# Editing a nanobody against a DUF1801 domain protein

Target, a DUF1801 domain-containing protein from a Chloroflexota bacterium: MSDPVGEAVGDLAVELAEAIEGVASSLDPRPSRGSSDGATVWSIGGSPIASLFAASASFRVGPEIGAAARNTPDAAASPLGRDWVAFSPPRLDGHALDRLVAWFGAAYRRAR

Starting nanobody: EVQLVESGGGLVQAGGSLRLSCVASGITLGNNIMAWYRQPPGNERDWVATIFGKRKLYADSVKGRFTVSRDNAKNTLYLQMNSLEPEDTATYYCWDLLNRIWGQGTLVTVSS

Structure prediction before any mutation:
Amino acid sequence: MSDPVGEAVGDLAVELAEAIEGVASSLDPRPSRGSSDGATVWSIGGSPIASLFAASASFRVGPEIGAAARNTPDAAASPLGRDWVAFSPPRLDGHALDRLVAWFGAAYRRAR
Amino acid sequence: EVQLVESGGGLVQAGGSLRLSCVASGITLGNNIMAWYRQPPGNERDWVATIFGKRKLYADSVKGRFTVSRDNAKNTLYLQMNSLEPEDTATYYCWDLLNRIWGQGTLVTVSS
């Protein structure tokens, strides 16, 4: 109960960042983490595979998975393109975490 | 061959306790993101708990009663279940979120 303005979004954004980095740290080669225009970006060989802006995560899963994933709760078209799915769960429960891990895993395998 | 094998299920009276184990072979659990799910008779699998890094997440229905943990020396994931209720009756499964591997399940029956 002490977070500044934007507390709910800020807390969830931190949780999402920690979850994505947790998955990244279990992968070899480990995706590199950086920043671009207020987003946190994970990359393999300089190619972005995941991006987090506020509490909206995007994963570069390819157009086939991207099209199918947009039918999933809290998922939508990403402003980053048809290769990407955007995911904005209202909270990070076990179902949301499973989807996040599955999509980051798919993006990772595609880029590797 | 990669396998997850659950054990520790059985018949217990309401208010009782059980500890479930999930032993991994063919992979090292390490810091893998792992979860417990359960499938009540005649119903779909429901999320119970997830462990990733030092964080643990729980479904609202089990929070305060169940604890997920792991012992990497034994390559084993645990679910400690206390204050069991008849609604906890289900087959319990462990799940490797990144590798997408289910265990075979262990049946828990909670009687009044």
């Amino acid at each position: 109960m002490s977070d500044p303005v934007g507390e709910a979004v800020g807390d969830l954004a931190v949780e999402l960042a920690e979850a994505i980095e947790g998955v990244a740290s279990s992968l070899d080669p480990r995706p590199s983490r950086g920043s671009s225009d207020g987003a946190t970006v994970w990359s393999i060989g300089g190619s972005p595979i995941a991006s987090l802006f506020a509490a909206s995560a995007s994963f570069r899963v390819g157009p086939e998975i991207g099209a199918a994933a947009r039918n999933t709760p809290d998922a939508a078209a990403s402003p980053l393109g048809r290769d990407w799915v955007a995911f904005s769960p209202p909270r990070l429960d076990g179902h949301a975490l499973d989807r996040l891990v599955a999509w980051f895993g798919a993006a990772y395998r595609r880029a590797r | 061959e990669v396998q997850l094998v659950e054990s520790g299920g059985g018949l217990v009276q309401a208010g009782g306790s059980l500890r479930l184990s999930c032993v991994a072979s063919g992979i090292t659990l390490g810091n893998n993101i792992m979860a417990w799910y359960r499938q009540p008779p005649g119903n779909e699998r429901d999320w119970v708990a997830t462990i990733f890094g030092k964080r643990k997440l729980y479904a609202d229905s089990v929070k305060g009663r169940f604890t997920v943990s792991r012992d990497n020396a034994k390559n084993t994931l645990y679910l400690q279940m206390n204050s069991l209720e008849p609604e906890d009756t289900a087959t319990y499964y462990c799940w490797d979120l990144l590798n997408r591997i289910w265990g075979q399940g262990t049946l828990v029956t909670v009687s009044s």

Numbering is sequential along each chain, not by an antibody scheme. Every structure and effect here is predicted, and none comes from measurement.

The site is a mostly helical face where the target's A19, V23, L27, L97 and V101 form a nonpolar patch bordered by acidic E18 and D98. The nanobody covers this patch with F52 from CDR2 and L97 and L98 from CDR3. Its R55 pairs with E18, W95 and R100 engage D98, and framework W47 rests against the target's D93, G94 and H95. Both chains have an L97.

Each design edits the working design, the best so far, and is compared with it.

## Design 1: R100E

With R100E, predicted affinity falls sharply. The binder's R100 forms a salt bridge with target D98 and lies against A102, whereas the variant cannot be placed reliably. Glutamate probably turns that attraction into repulsion. The starting nanobody remains the working design.

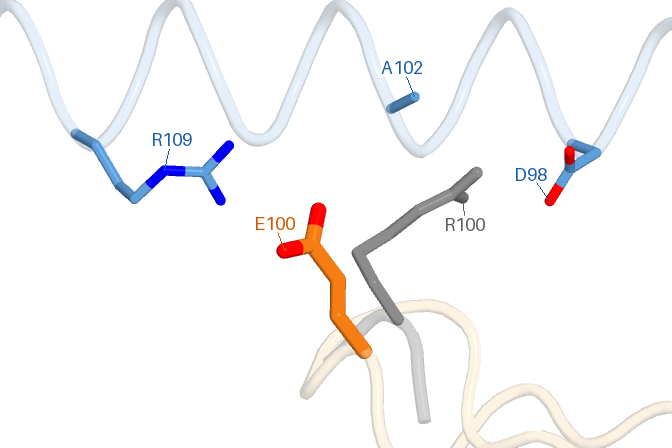
R100E near target D98, A102 and R109, with the old side chain gray, the new one orange and target residues blue. The close-ups each come from a single predicted structure, whose polar contacts are dashed; some don't hold up in repeat predictions, and the text doesn't count them.

## Design 2: I33Y

I33Y, in CDR1, is expected to enhance affinity. Isoleucine only grazes the target's V23, L97 and V101. Tyrosine settles against them, extends to A19 and G22, and hydrogen-bonds to the A19 backbone. The larger ring seems to fill space left open beside these small helix residues. I33Y enters the working design.

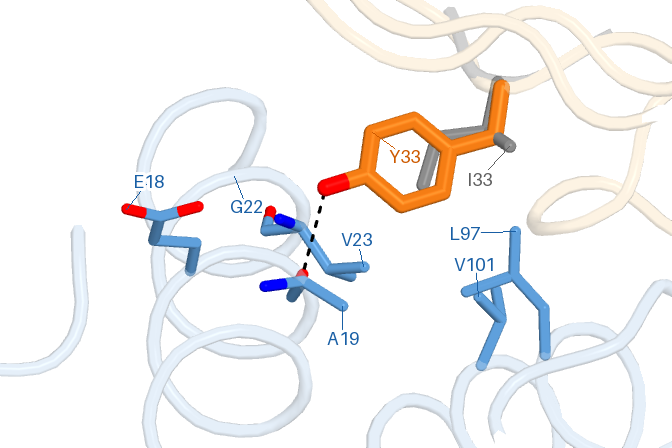
I33Y among target A19, G22, V23, L97 and V101.

## Design 3: L97V/R100M

The L97V/R100M variant is far less likely to bind, by the model. No dependable complex emerges. Valine shortens a side chain that meets the target's L97, D98 and V101, and methionine cannot form the salt bridge to D98. Either loss could be responsible, and both edits are dropped.

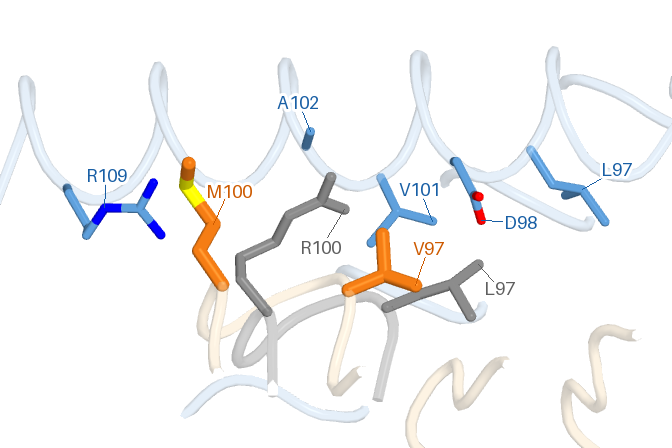
L97V/R100M beside target L97, D98, V101 and A102.

## Design 4: R55K/L97F

R55K/L97F underperforms badly in silico and is set aside. In the working design, R55 now pairs with target E15, and lysine preserves its charge. Phenylalanine may be too bulky where the binder's L97 meets the helix, but the variant's placement is too uncertain to show this.

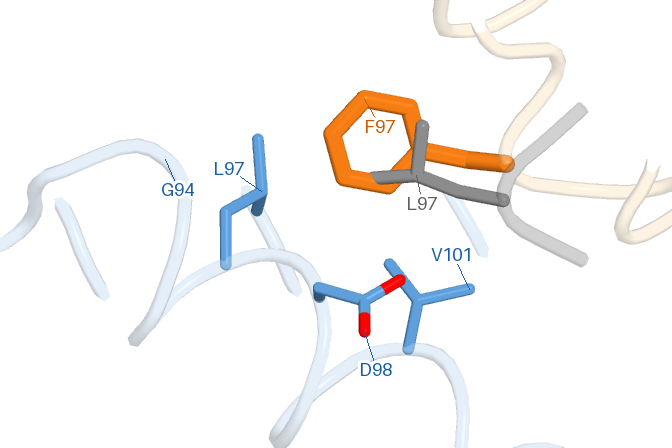
L97F facing target G94, L97, D98 and V101.

## Design 5: T28I/R55K/L98Y

Predicted affinity is much lower for T28I/R55K/L98Y. The binder's T28 has no lasting target contact, R55 holds E15, and L98 nestles among V23, L27 and V101. The variant has no trustworthy binding mode, and the cause cannot be assigned to any one edit. None is kept.

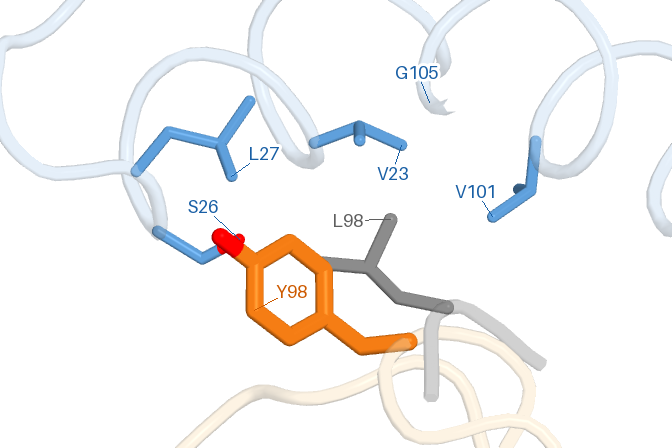
L98Y laid onto the earlier design's pose, near target V23, L27 and V101.

## Design 6: L98Y/R100Y

Together, L98Y and R100Y are expected to reduce affinity greatly. The model finds no convincing complex. One tyrosine brings a hydroxyl toward the target's nonpolar V23, L27 and V101, while the other removes the charge that pairs with D98. The working design stands.

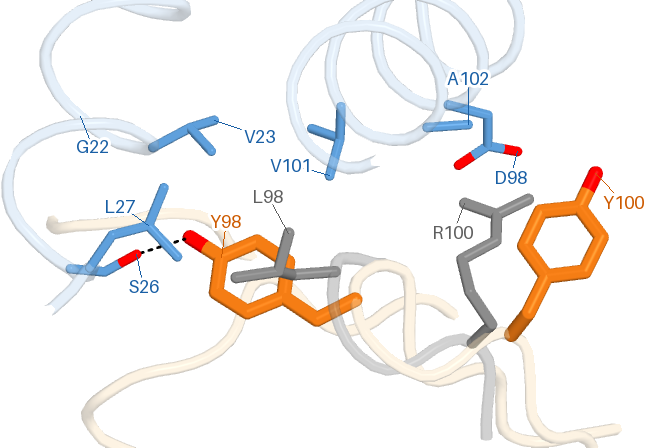
L98Y/R100Y with target V23, L27, D98, V101 and A102.

## Design 7: L98Y

L98Y alone makes the nanobody far less likely to bind, by the model. Again the placement is unreliable, so this edit could by itself account for designs 5 and 6. Tyrosine's size or its polar tip may not suit the target surface that leucine covers. Leucine stays.

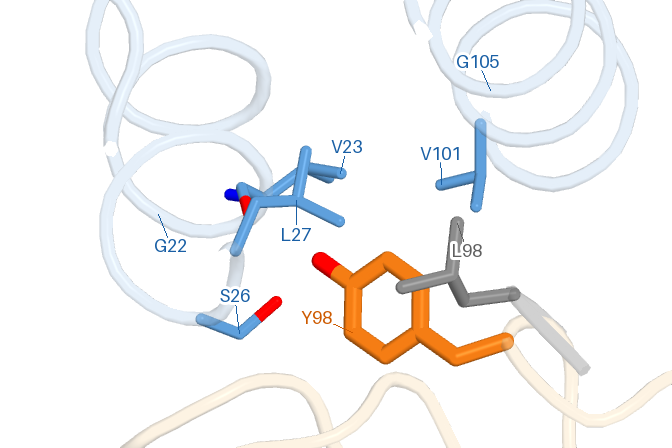
L98Y superimposed on the earlier design's pose, beside target V23, L27, V101 and G105.

## Design 8: Y33I/F52M/R55H

Predicted affinity drops steeply with Y33I/F52M/R55H, which is discarded. Back at isoleucine, binder position 33 loses its hydrogen bond and retains only target V23. M52 meets A19 in place of the target's L92 and L97, and H55 gives up the E15 salt bridge.

The binder's L57 also leaves D93. W47 picks up D93 and H95, and binder D60 pairs with target R91, but these gains apparently cannot offset the losses.

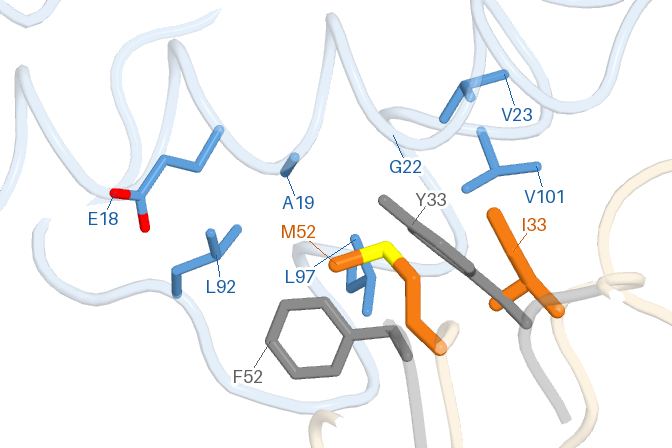
Y33I/F52M near target A19, V23, L92 and L97.

## Design 9: T28I/F52Y/R55K

T28I/F52Y/R55K outperforms the working design in silico. The binder's I28, like threonine, stays clear of the target. Y52 keeps the ring contact with target L97 but lets go of L92, and K55 forms a salt bridge with E18 instead of E15.

These contacts do not clearly explain the gain, and no edit can take sole credit. The result does suggest that R55K was not the main liability in designs 4 and 5. All three edits carry forward.

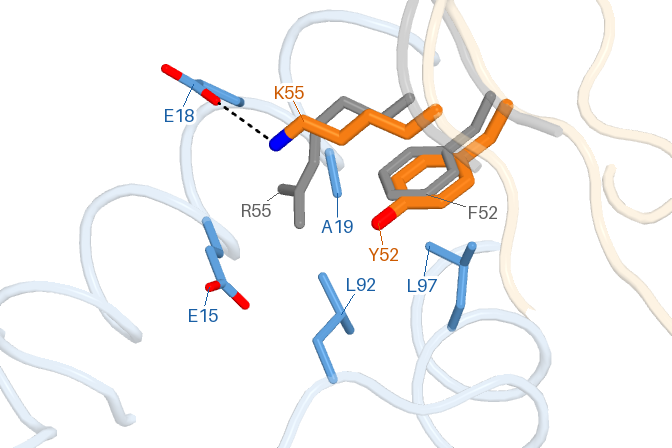
F52Y/R55K with target E15, E18, L92 and L97.

## Design 10: L98Y

On the updated working design, L98Y is expected to reduce affinity severely. Leucine's fit against target V23, L27 and V101 again gives way to an unresolved binding mode. The newly adopted edits do not rescue tyrosine, and it is dropped.

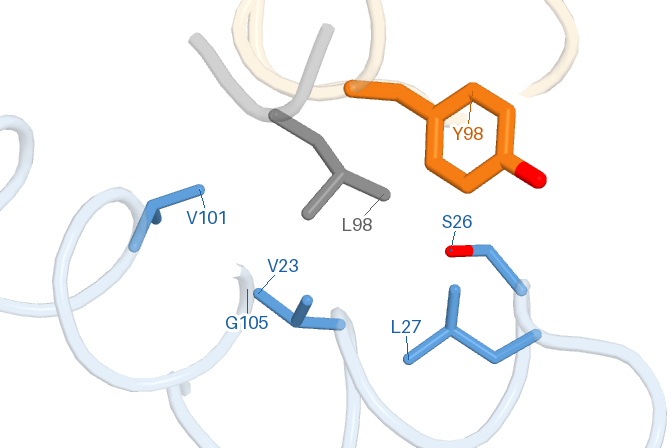
L98Y overlaid on the earlier design's pose, among target V23, L27, V101 and G105.

## Design 11: K56T/L98F

Predicted affinity rises with K56T/L98F. Binder position 56 makes no persistent target contact before or after. F98 retains V23, L27 and V101, reaches along the helix to G105 and R109, and adds a backbone hydrogen bond with R109.

The contacts point to F98, although K56T is not tested separately. Since a ring fits here, tyrosine's difficulty probably lies in its hydroxyl, which may be crowded or buried without a partner. Both edits join the working design.

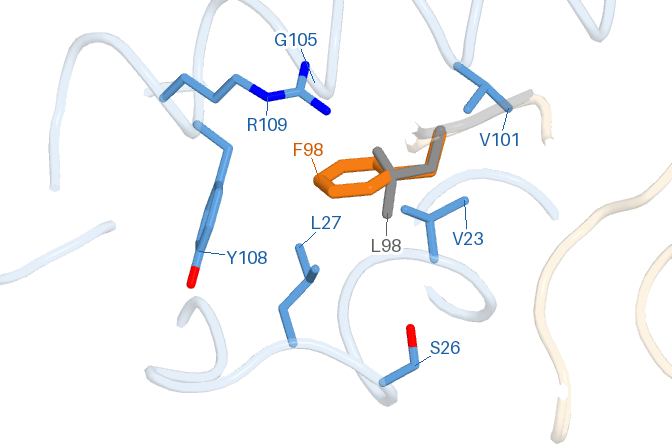
L98F against target V23, L27, V101, G105 and R109.

## Design 12: L57Y

L57Y, in CDR2, underperforms in silico. Leucine rests on the target's loop residue D93, whereas tyrosine turns to target L97. The binder's Y33 and Y52 both lose that leucine, and binder L97 loses D98.

In exchange, W47 meets D93, T50 meets target L97, and Y52 hydrogen-bonds to the E18 backbone. The added ring seems to displace better packing than it supplies, so L57 is retained.

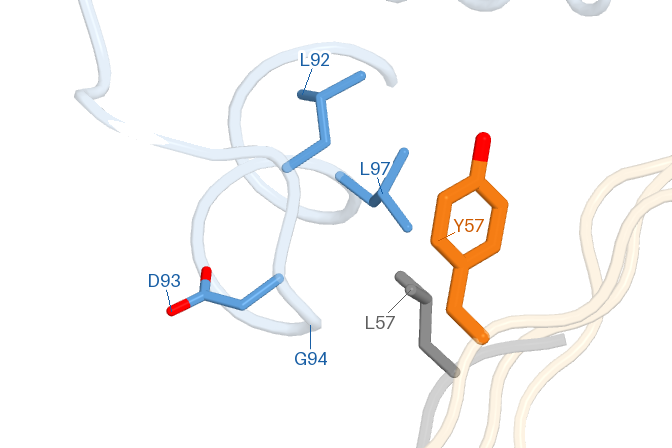
L57Y near target L92, D93, G94 and L97.

## Design 13: Y33R

Predicted affinity is far lower with Y33R. Arginine still touches target V23 and V101 and finds a hydrogen bond to S26, but it abandons A19, G22 and L97. A flexible, charged chain is probably a poor substitute for a flat ring on this nonpolar surface. Y33 stays.

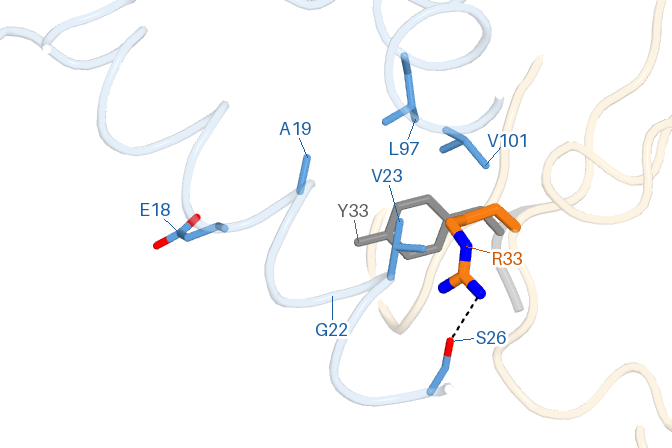
Y33R beside target A19, G22, V23, S26, L97 and V101.

## Design 14: Y33L/Y52E/R100L

By the model, Y33L/Y52E/R100L is much less likely to bind. No credible complex is found. The edits remove both rings that meet target L97, put an acid near a surface already bearing E18, and forfeit the D98 salt bridge. Their shares cannot be separated, and none is adopted.

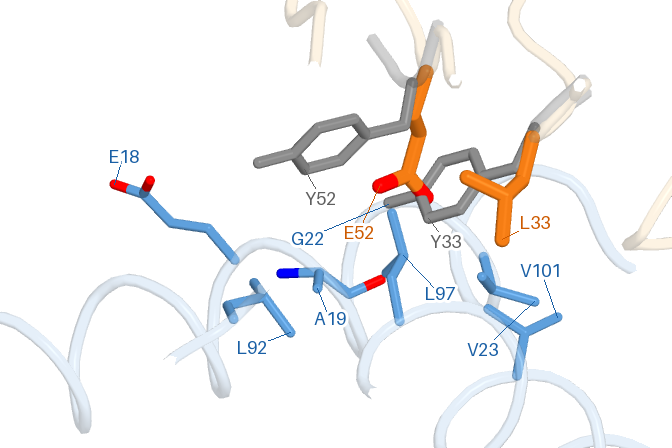
Y33L/Y52E laid onto the earlier design's pose, near target E18, A19, V23 and L97.

## Design 15: L97V

With L97V alone, predicted affinity falls. The binder's leucine spans target L97, D98 and V101, while the shorter valine reaches only V101. A new contact between W47 and D93 does not appear to compensate, and leucine is kept. The loss is milder than in design 3, hinting that R100M contributed there, though the backgrounds differ.

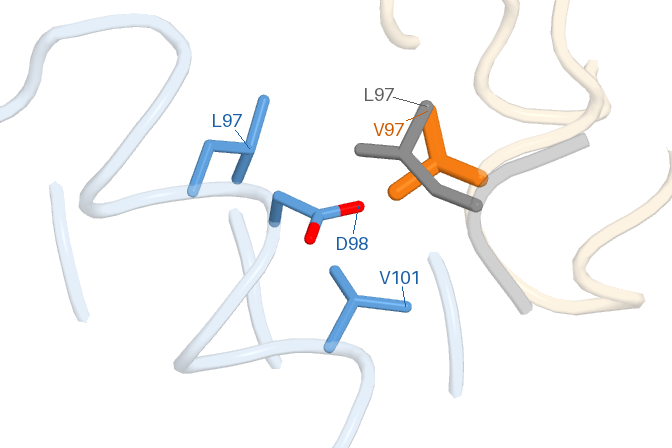
L97V facing target L97, D98 and V101.

## Design 16: Y52R

Y52R is expected to reduce affinity by a wide margin and is not kept. Tyrosine lies against target L97, but arginine moves to G22 and forms no salt bridge with nearby E18. Y33 loses G22 and the two chains' L97 residues separate, while W47 gains H95. The ring at 52 may therefore help seat its neighbours.

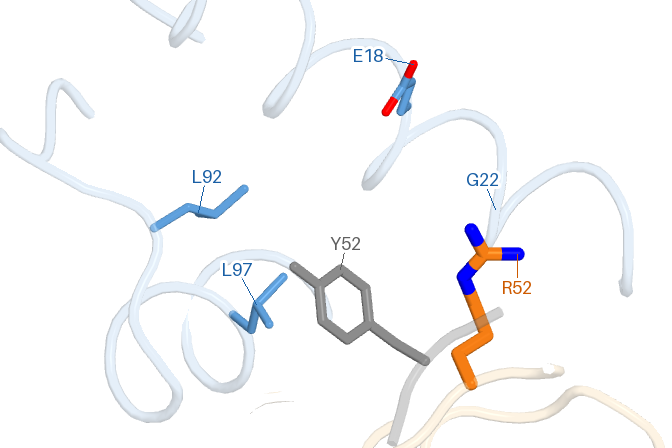
Y52R with target E18, G22, L92 and L97.

## Design 17: Y33F/F98L

Predicted affinity is lower for Y33F/F98L. F33 preserves tyrosine's packing but cannot hydrogen-bond to the target's A19 backbone. L98 holds L27 and V101 while losing V23, G105 and R109. W47 gains D93 and H95, and Y52 gains A19, apparently without making up the difference. Either edit may matter, and neither is kept.

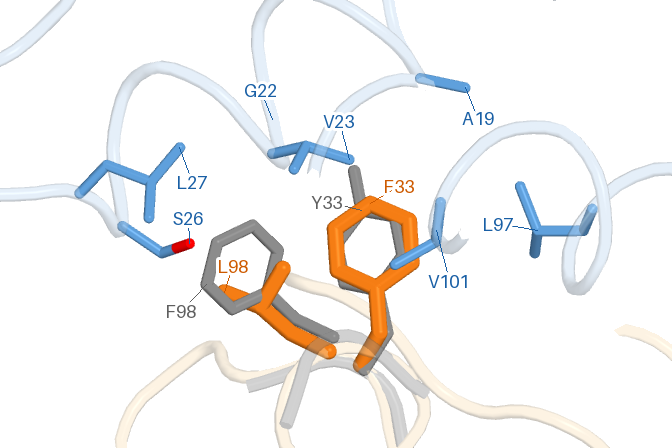
Y33F/F98L among target A19, G22, V23, L27, L97 and V101.

## The resulting nanobody

Design 11 is the best overall, carrying T28I/I33Y/F52Y/R55K/K56T/L98F. Its predicted affinity is far higher than the starting nanobody's, and its interface is modelled with confidence.

Final sequence: EVQLVESGGGLVQAGGSLRLSCVASGIILGNNYMAWYRQPPGNERDWVATIYGKKTLYADSVKGRFTVSRDNAKNTLYLQMNSLEPEDTATYYCWDLFNRIWGQGTLVTVSS

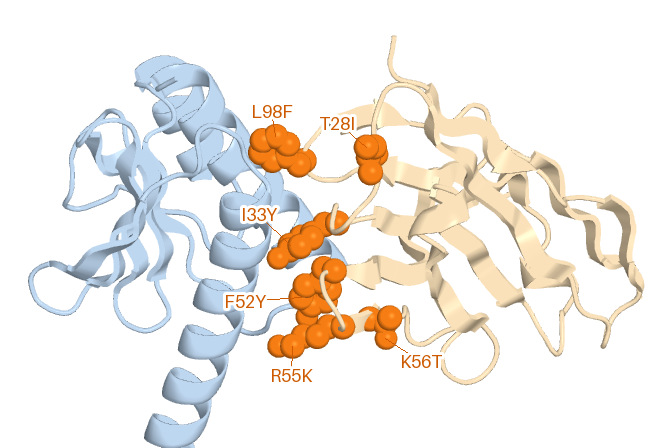
The final complex, with the target pale blue, the binder pale orange and side chains that differ from the start as orange spheres.

## What this target wants from a binder

The predictions favor aromatic and aliphatic side chains over the target's nonpolar patch. Tyrosine at binder position 33 covers A19, G22, V23, L97 and V101 and bonds to the helix backbone. Phenylalanine at 98 extends the coverage from V23 and L27 to G105 and R109. A ring at 52 and leucine at 97 close around the target's L97.

At the rim, they favor positive charges facing the target's acids: R100 at D98, supported by a hydrogen bond from W95, and K55 at E18. The binder's L57 and W47 rest on target D93 and G94, respectively.

The single edits to avoid, as modelled, are glutamate at 100, tyrosine at 98, arginine at 33 or 52 and, less severely, valine at 97 or tyrosine at 57. Extra bulk appears to pay only where it reaches uncovered surface without displacing a neighbour or burying an unpaired polar group.